# Antibody mutations against a DUF3775 domain-containing protein

The target, a DUF3775 domain-containing protein from Rhodobacterales: MTELAIPPHALRRMIEQLRTLSVADTPSEDAGHDMRRGELQAEIEALDRDQQHELVALLWLGRGDFTDDEWEDAVALARERHVGPCFDYVMSHPMAADELAAGLEEIGHDDVLSDVSR

The starting antibody Fv, numbered sequentially along each chain (H: marks heavy-chain residues, L: light-chain residues, and target residues have no prefix): VH: EVQLVESGGGLVQPGGSLRLSCAASGFEFEKNYMNWVRQAPGKGLEWVSYISKKSRLTYYADSVKGRFTISRDNAKNSLYLQMNSLRAEDTAVYYCARNNYLSNKGRTRRAIDYWGQGTLVTVSS VL: DIVMTQSPLSLPVTPGEPASISCRSSQSLVDFAGIKRLDWYLQKPGQSPQLLIYLASLRASGVPDRFSGSGSGTDFTLKISRVEAEDVGVYYCMQSFAYRTFGQGTRLEIK

Predicted starting complex, target first:
């Protein structure tokens, strides 16, 4: 089983937050939406650089650009390629919640998803 | 030899339900994401849904969300599509399609690489 | 949704001559890692679709080398260097960057 530097509960929370933001799909007049967006940004920005690289690598695994056997390669690529602010990169992926969940399934951490599986 | 064989299509009235099946053989079914793709008569291809290896993740096109449910049984090498609240615009040939990891120059990438022959669903009064 | 636009929609070709099919997306299909999330399919008359090209330029197993794919960003091209009778059918591009969207199809016919 691949060990993650990002705590599992933080990943579950980020996936839930991403799904909530996607479902809301309401313009900026919803103060609750702005607050939820700010909470997710703060959560991602609290990750150290190694943890942020893991988050990006999970997205790439979930997209099918790497297999679980290529986890180390995906993390190394995330380190070599600066994607800009991690929050902005994550939000540029319209399927980010699903991609993170799929990445966790690929590396055997899908038990984290028991509360967010749909 | 890889095979995907769809079944369960037929004539159904609007508002009705139908369950499609896809029997897989010749590969390790449980190691592949699976898709449903449809094609209305005389029209182009439309992706419908996919499901991850352990069913933890499912996704649907907006046109079918809330009405269709994708599922799989890895012990039976089978993929399913439960279609409820059917509409005339759901009339199509439904294809089962494998999302496989393809290798080129030492890199592996996931892509839809094999399609079944399809099963026709007709929604008509 | 990412809109995929193919041109031409109908392509009559003399056997032995080259053919070119364009696919344009409403937004870039290339991510930070350089992965180009564009695949090409051929549906021959009366058959199910078959994969020709994945990730913009990689030929699927068994696809003749007269087929080639290129492009980046929002513009992608499928080329057939010398059209043969068995190439007749409808060609679809598909993006897999965000969800999955097919182009309208290009019908290739022998003239």
């Amino acid at each position: 089983m691949t060990e993650l530097a990002i705590p599992p509960h933080a990943l579950r929370r980020m996936i839930e937050q991403l799904r909530t933001l996607s479902v809301a799909d309401t313009p900026s007049e919803d103060a609750g939406h702005d607050m939820r967006r700010g909470e997710l940004q703060a959560e991602i920005e609290a990750l150290d650089r190694d943890q942020q690289h893991e988050l990006v690598a999970l997205l790439w695994l979930g997209r099918g650009d790497f297999t679980d056997d290529e986890w180390e390669d995906a993390v190394a690529l995330a380190r070599e390629r600066h994607v800009g602010p991690c929050f902005d990169y994550v939000m540029s992926h319209p399927m980010a919640a699903d991609e993170l969940a799929a990445g966790l399934e690929e590396i055997g951490h899908d038990d984290v998803l028991s509360d967010v599986s749909r | 030899e890889v095979q995907l064989v769809e079944s369960g299509g037929g004539l159904v009235q609007p508002g009705g339900s139908l369950r499609l099946s896809c029997a897989a053989s010749g590969f390790e079914f449980e190691k592949n994401y699976m898709n449903w793709v449809r094609q209305a008569p005389g029209k182009g291809l439309e992706w419908v849904s996919y499901i991850s290896k352990k069913s933890r993740l499912t996704y649907y096109a907006d046109s079918v969300k809330g009405r269709f449910t994708i599922s799989r049984d890895n012990a039976k090498n089978s993929l399913y599509l439960q279609m409820n609240s059917l509409r005339a615009e759901d009339t199509a040939v439904y294809y089962c399609a494998r999302n496989n990891y393809l290798s080129n120059k030492g890199r592996t990438r996931r892509a839809i690489d094999y399609w079944g022959q399809g099963t026709l669903v007709t929604v008509s009064s | 949704d990412i809109v995929m636009t193919q041109s031409p929609l109908s392509l009559p070709v003399t056997p032995g001559e080259p053919a070119s099919i364009s696919c344009r997306s409403s937004q870039s299909l290339v991510d930070f890692a350089g992965i180009k999330r564009l695949d090409w399919y051929l549906q021959k008359p009366g058959q199910s679709p078959q994969l020709l090209i994945y990730l913009a330029s990689l030929r699927a197993s068994g696809v003749p080398d007269r087929f080639s794919g290129s492009g980046s960003g929002t513009d992608f091209t499928l080329k057939i260097s010398r059209v043969e009778a068995e190439d007749v059918g409808v060609y679809y591009c598909m993006q897999s960057f965000a969800y999955r969207t097919f182009g309208q199809g290009t019908r290739l016919e022998i003239k």

All structures and effects on binding here are computed from a model's assessment of the interface, not measured.

## Variant 1: H:Y33F, L:G34S, L:Y99F

Q: What happens when two tyrosines lose their hydroxyls and a glycine becomes serine?

A: The calculation strongly disfavors this variant. In the starting design, H:Tyr33 in CDR-H1 hydrogen-bonds to Glu106, L:Tyr99 in CDR-L3 rests against Met95, and L:Gly34 has no consistent contact. The variant cannot be placed reliably on the target. Losing the Glu106 bond is a plausible cause, but the mutations are not separated. The starting design remains the baseline.

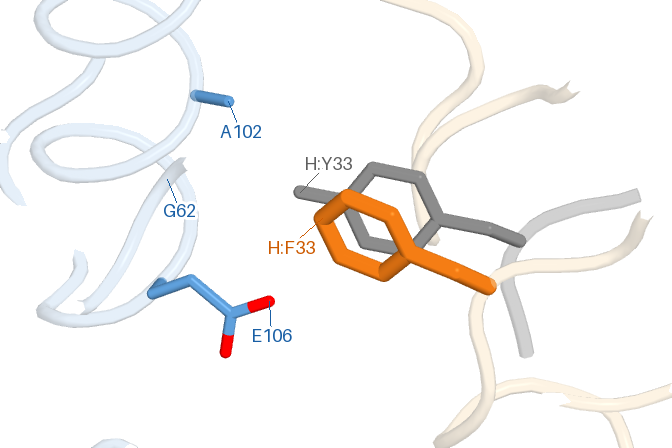
H:Y33F near Gly62, Ala102 and Glu106, with the old side chain gray, the new one orange and target residues blue. Throughout, dashed lines are the polar contacts of just the one model drawn; only those that persist from model to model count as bonds in the text.

## Variant 2: H:R109V, L:F32L, L:A33P

Q: How do valine in CDR-H3 and a leucine-proline pair in CDR-L1 fare?

A: They are favored and enter the baseline. H:Val109 gives up the arginine's contacts with Asp65 and only grazes Gly64. L:Leu32 keeps the phenylalanine's packing against Val83 and Tyr89, while position L:33 goes from brushing Arg81 to lying against Trp60, a suitable surface for proline's ring. Nearby, L:Asp31 gains hydrogen bonds to Tyr89 and His93, suggesting a better-seated loop.

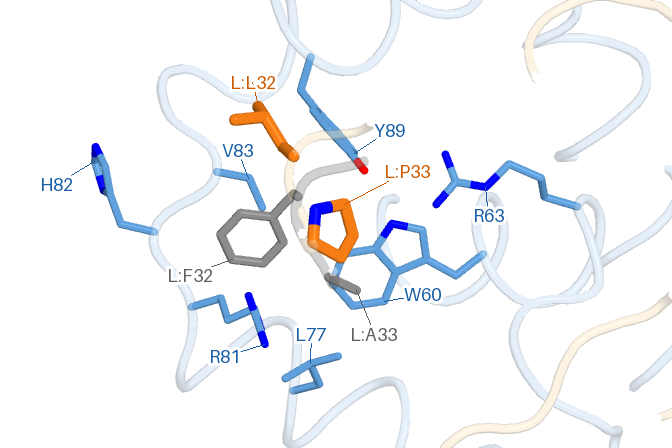
L:F32L and L:A33P near Trp60, Arg81, Val83 and Tyr89.

## Variant 3: H:R56Y, L:F97L

Q: What follows from tyrosine replacing a CDR-H2 arginine, with leucine in CDR-L3?

A: The calculation favors the pair, and both are carried forward. H:Tyr56 loses the arginine's salt bridge to Asp110 and hydrogen bond to Ser114, but keeps the backbone bond to Glu105 and extends its packing to Leu113. L:Leu97 lies against Arg63, where phenylalanine had no lasting contact. Added nonpolar contact may outweigh the lost charge pair.

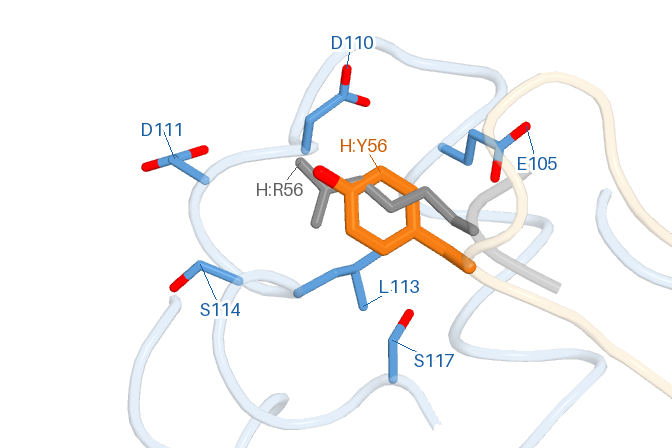
H:R56Y near Glu105, Asp110, Leu113 and Ser114.

## Variant 4: L:V30L

Q: Does one extra carbon at this CDR-L1 position matter?

A: It is disfavored, so valine stays. Neither side chain touches the target consistently, and the only gain is L:Arg37 packing against Arg63. The contacts do not explain the result, though an effect on loop shape is possible.

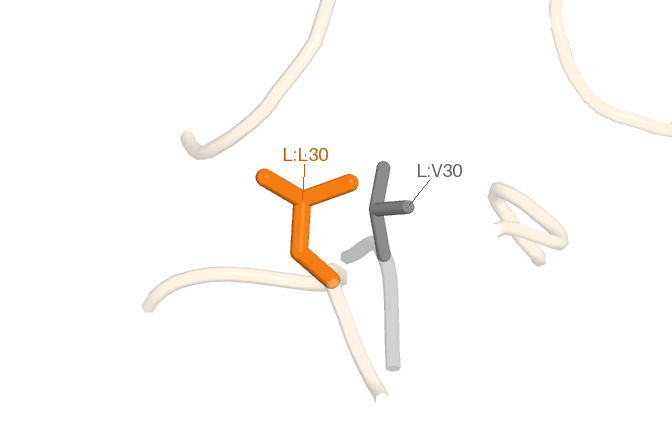
L:V30L, with no target residue close enough to be drawn.

## Variant 5: H:R107F, H:T108S, L:Y99A

Q: How does the calculation treat two CDR-H3 mutations combined with alanine in CDR-L3?

A: It disfavors them, leaving the baseline intact. H:Phe107 meets Phe66 as the arginine did, and H:Ser108 trades threonine's packing on Thr67 for another hydrogen bond to Glu70. L:Ala99 loses the tyrosine's contact with Met95. Elsewhere, the bonds from H:Tyr33 to Glu106 and L:Asp31 to His93 disappear, so the cost may be spread across the interface.

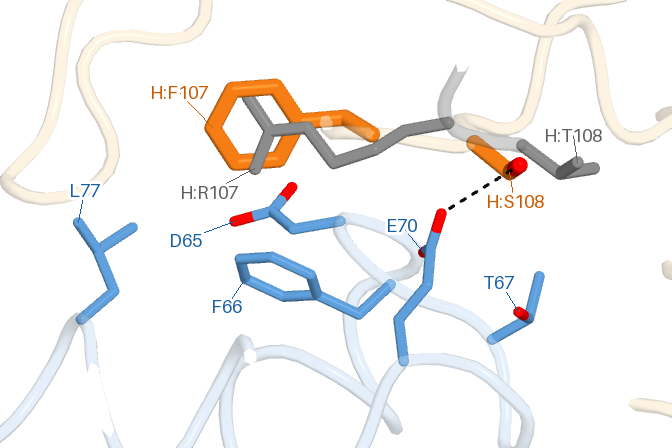
H:T108S and H:R107F near Phe66, Thr67 and Glu70.

## Variant 6: H:K53D, L:Y99M

Q: What comes of reversing a CDR-H2 charge while putting methionine at L:99?

A: This variant is strongly disfavored and is dropped. H:Lys53 forms a salt bridge with Glu106 and a backbone hydrogen bond to Glu105, whereas aspartate puts a negative charge beside both glutamates. L:Met99 still touches Met95, which makes repulsion the likelier explanation.

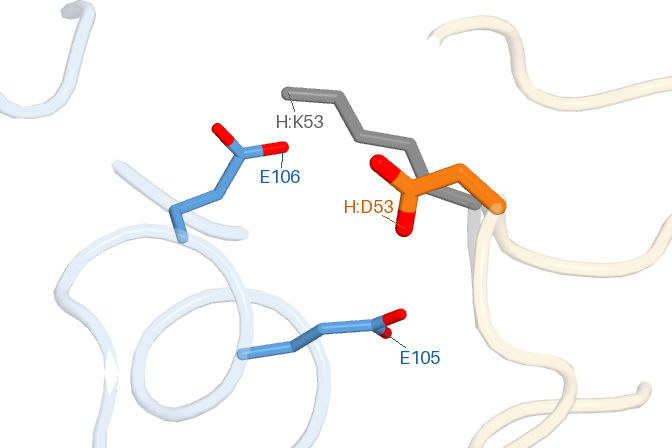
H:K53D beside Glu105 and Glu106.

## Variant 7: H:L57A

Q: What is the effect of shortening this CDR-H2 leucine?

A: Alanine is favored by the calculation and joins the baseline. Both side chains pack against Asp98 and Ala102, so the contacts offer no clear reason. A methyl group may simply fit more comfortably against this target helix.

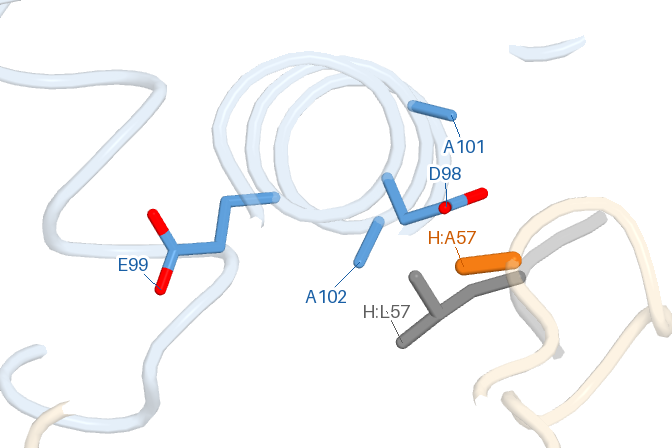
H:L57A near Asp98, Glu99, Ala101 and Ala102.

## Variant 8: H:Y33W, H:T58I, H:T108S

Q: How does a larger ring at H:33 fare alongside two threonine replacements?

A: The trio is favored and becomes part of the baseline. Tryptophan, also a hydrogen-bond donor, preserves the bond to Glu106 while shifting its packing from Ala102 and Glu106 to Gly62, Arg63 and Gly64. Glycines leave backbone exposed, which may suit a broad ring. H:Ile58 only skims Asp98, as threonine did, and H:Ser108 exchanges Thr67 packing for a backbone bond to Glu70. No single mutation can take the credit.

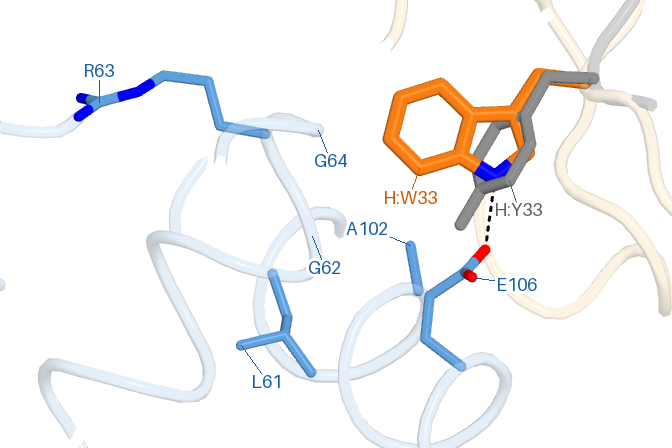
H:Y33W near Gly62, Arg63, Gly64 and Glu106.

## Variant 9: L:D31T, L:Y99G

Q: What if CDR-L1 loses an acid and CDR-L3 a ring?

A: The calculation strongly disfavors this, and neither mutation is kept. L:Asp31 forms a salt bridge with Arg63 and hydrogen bonds with Tyr89 and His93. Neutral threonine loses these, though it still touches Arg63 and bonds to Asp65. L:Gly99 hardly reaches Met95, where tyrosine covered both Pro94 and Met95. Either loss could matter.

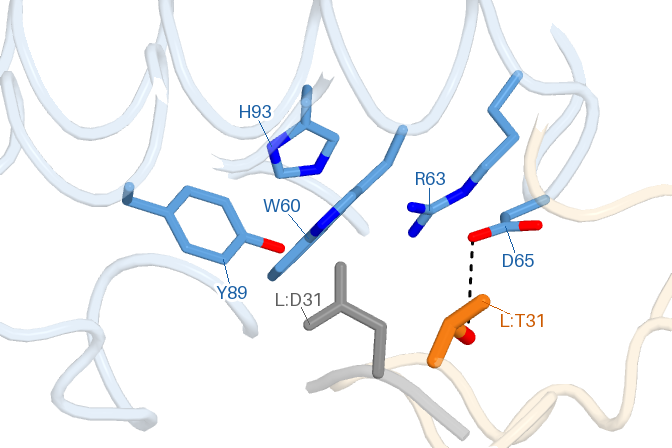
L:D31T near Arg63, Asp65, Tyr89 and His93.

## Variant 10: H:I58Y

Q: What does an aromatic side chain do at this CDR-H2 position?

A: The calculation is essentially indifferent, so isoleucine stays. Instead of just skimming Asp98, H:Tyr58 makes a backbone hydrogen bond to it and packs against Arg19. Meanwhile H:Tyr56 loses contact with Arg118, perhaps cancelling the gain.

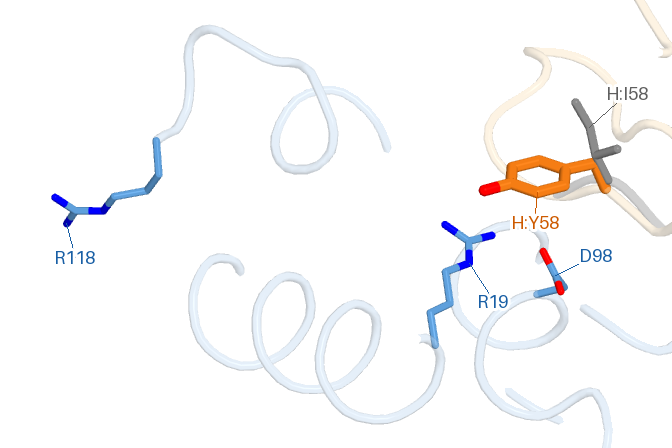
H:I58Y near Arg19, Asp98 and Arg118.

## Variant 11: H:R107L, H:S108Q, L:Y99F

Q: How do leucine and glutamine in CDR-H3 fare with phenylalanine at L:99?

A: They are disfavored, and the baseline holds. H:Leu107 loses the arginine's packing against Phe66 and Glu70, and H:Gln108 touches Thr67 in place of serine's backbone bond to Glu70. L:Phe99 retains the contacts with Pro94 and Met95. The CDR-H3 changes may be responsible, although L:Arg37 also loses its bond to the Gly64 backbone.

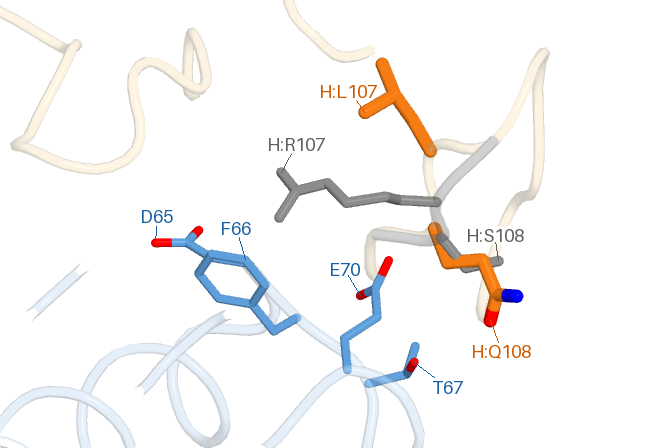
H:S108Q and H:R107L near Phe66, Thr67 and Glu70.

## Variant 12: H:S52N, L:L32I, L:G34D

Q: What results from asparagine in CDR-H2 plus isoleucine and aspartate in CDR-L1?

A: The combination is disfavored and set aside. H:Asn52 keeps serine's hydrogen bond to Glu105, but neighbors H:Lys53 and H:Tyr56 lose their backbone bonds to it. L:Ile32 gives up His82 and Tyr89, touching Val83 and moving its backbone bonding from Arg81 to Trp60 and Arg63. L:Asp34 forms a salt bridge with Arg81, which glycine only brushed, but this apparently cannot offset the disruption.

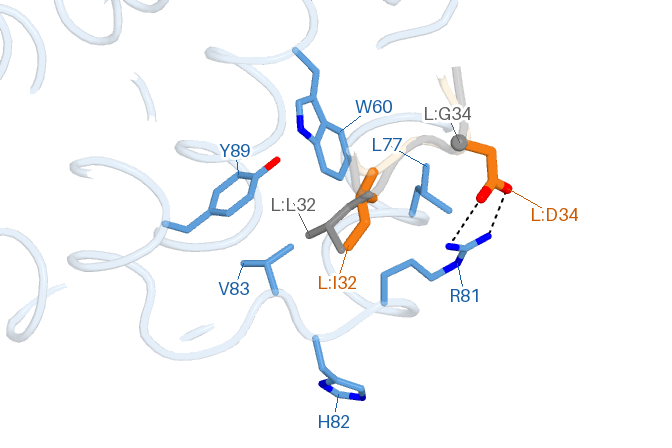
L:L32I and L:G34D near Trp60, Arg81, His82 and Tyr89.

## Variant 13: H:S55N, L:L97K

Q: How is asparagine in CDR-H2 judged when paired with lysine in CDR-L3?

A: The calculation disfavors the pair, so the baseline is unchanged. H:Asn55 adds a backbone bond to Glu105, which serine scarcely touched. L:Lys97 only grazes Arg63 and Glu99, losing leucine's packing on Arg63. A positive side chain may be poorly suited beside that arginine.

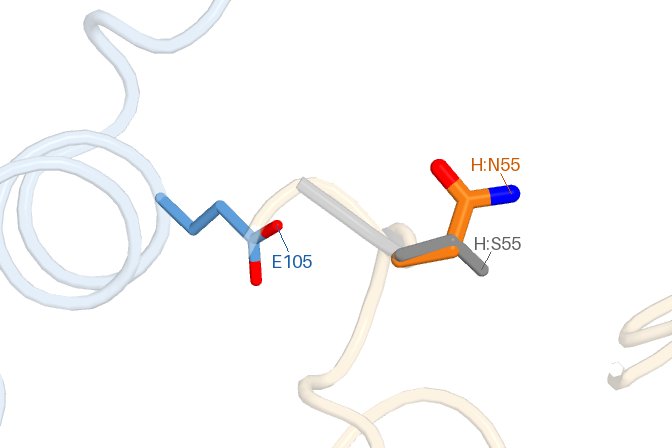
H:S55N beside Glu105.

## Variant 14: H:K54H, L:L32W, L:L97Q

Q: What happens when histidine, tryptophan and glutamine replace these interface residues?

A: The variant is neither favored nor disfavored, and is not adopted. H:His54 turns the lysine's salt bridge with Asp110 into a hydrogen bond. L:Trp32 covers Trp60, His82 and Tyr89 as leucine did, trading Arg81 packing for Val83. L:Gln97 hydrogen-bonds to Arg63 instead of packing against it. Each keeps its main partners, which may explain the tie.

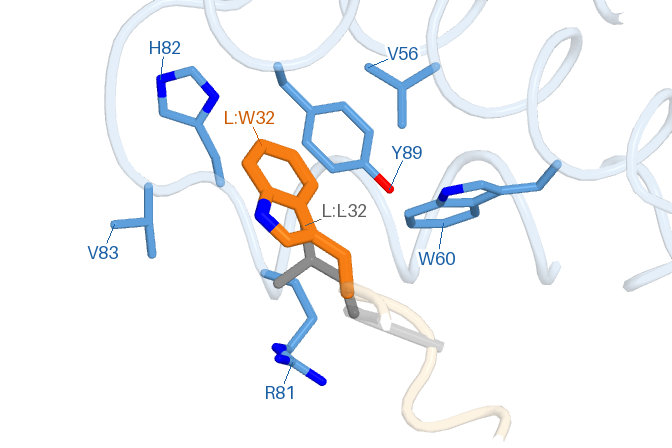
L:L32W near Trp60, His82, Val83 and Tyr89.

## Variant 15: L:D31T, L:R37K, L:A98D

Q: What follows from rearranging the light chain's charged groups?

A: The set is strongly disfavored and is discarded. Threonine at L:31 again loses the bonds to Arg63, Tyr89 and His93. L:Lys37 keeps the arginine's salt bridge with Asp65 and bond to the Arg63 backbone, but not the one to Gly64. L:Asp98 barely reaches Pro94, a nonpolar neighbor that alanine packed against. The parallel with variant 9 implicates L:D31T without isolating it.

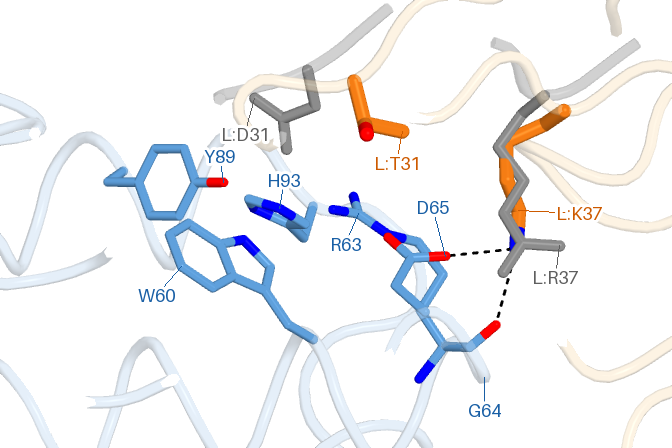
L:D31T and L:R37K near Arg63, Gly64, Asp65, Tyr89 and His93.

## Variant 16: L:P33A, L:R37K, L:S96D

Q: How does restoring alanine at L:33 fare with lysine at L:37 and aspartate at L:96?

A: The calculation strongly disfavors it, and the baseline stands. L:Ala33 keeps Trp60 but loses proline's contact with Phe66. L:Lys37 again misses Gly64, and L:Asp96 lacks even serine's faint contact with Arg63. H:Trp33 also loses its packing along Gly62 to Gly64, suggesting a looser hold on this stretch from both chains.

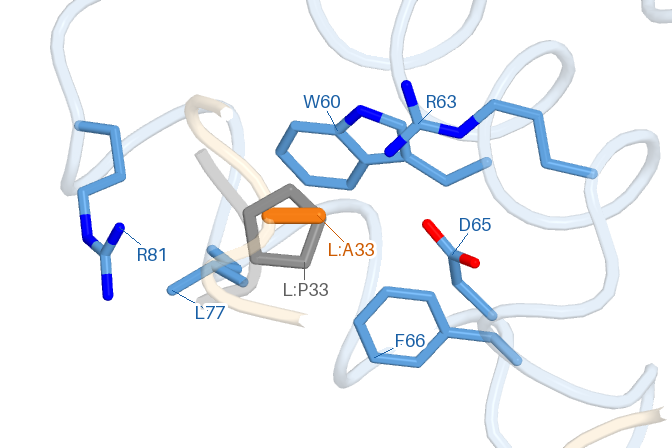
L:P33A near Trp60 and Phe66.

## Variant 17: H:G106Y, H:R107T, L:Y99F

Q: What do tyrosine and threonine in CDR-H3 do alongside phenylalanine at L:99?

A: The calculation sees little difference, so the baseline is retained. H:Tyr106 and H:Thr107 make no lasting contact, where glycine brushed Glu70 and arginine packed on Phe66 and Glu70. H:Ser108 loses its Glu70 bond, while H:Tyr101 gains packing on Phe66. L:Phe99 still covers Pro94 and Met95. The L:99 hydroxyl and these CDR-H3 contacts thus seem dispensable here, so their loss alone is unlikely to explain variants 1 and 11.

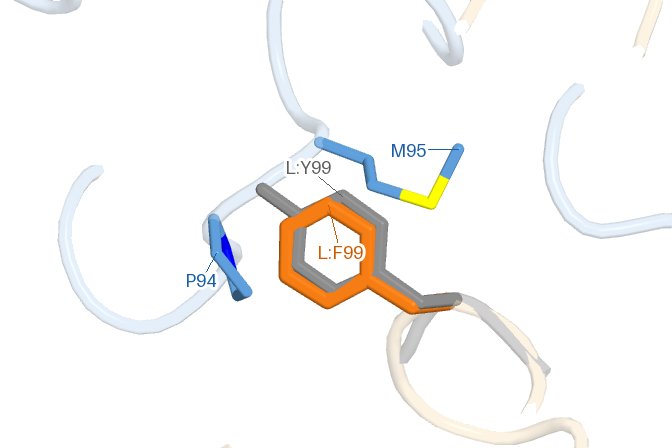
L:Y99F beside Pro94 and Met95.

## The final design

The best design is variant 8, which includes the mutations of variants 2, 3 and 7: VH: EVQLVESGGGLVQPGGSLRLSCAASGFEFEKNWMNWVRQAPGKGLEWVSYISKKSYAIYYADSVKGRFTISRDNAKNSLYLQMNSLRAEDTAVYYCARNNYLSNKGRSVRAIDYWGQGTLVTVSS VL: DIVMTQSPLSLPVTPGEPASISCRSSQSLVDLPGIKRLDWYLQKPGQSPQLLIYLASLRASGVPDRFSGSGSGTDFTLKISRVEAEDVGVYYCMQSLAYRTFGQGTRLEIK

The calculation strongly favors it over the start and models its interface with confidence.

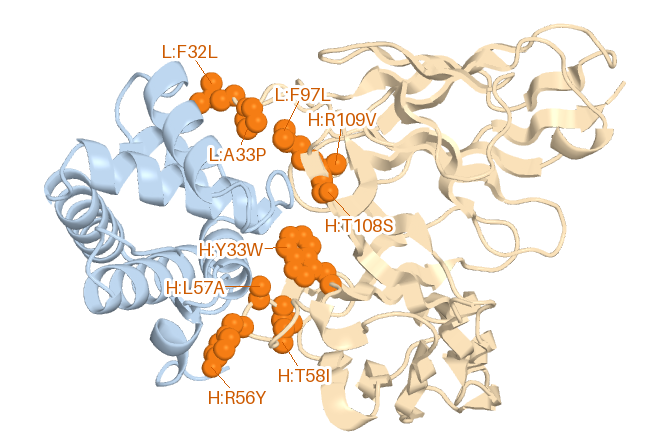
The whole final complex, with the target pale blue, the binder pale orange and side chains that differ from the start as orange spheres.

## What this target wants from a binder

At the acidic patch of Glu105, Glu106 and Asp110, the predictions favor positive charges and hydrogen-bond donors: H:Ser52, H:Lys53, H:Lys54 and H:Arg110. They also favor an aromatic donor at H:33, tyrosine at H:56 reaching Leu113, and a small side chain at H:57.

On the light chain, the favored pattern is L:Asp31 linking Arg63, Tyr89 and His93, with L:Arg37 holding Asp65 and the adjacent backbone. Nonpolar contacts complete it: leucine or tryptophan at L:32 and proline at L:33 against Trp60, leucine at L:97 against Arg63, and an aromatic ring at L:99 over Pro94 and Met95.

The predictions argue against an acid at H:53, lysine at L:37 or L:97, removing the L:31 charge or the L:99 ring, and leucine at L:30. Only the last of these is tested alone, so the others remain inferences from combined mutations.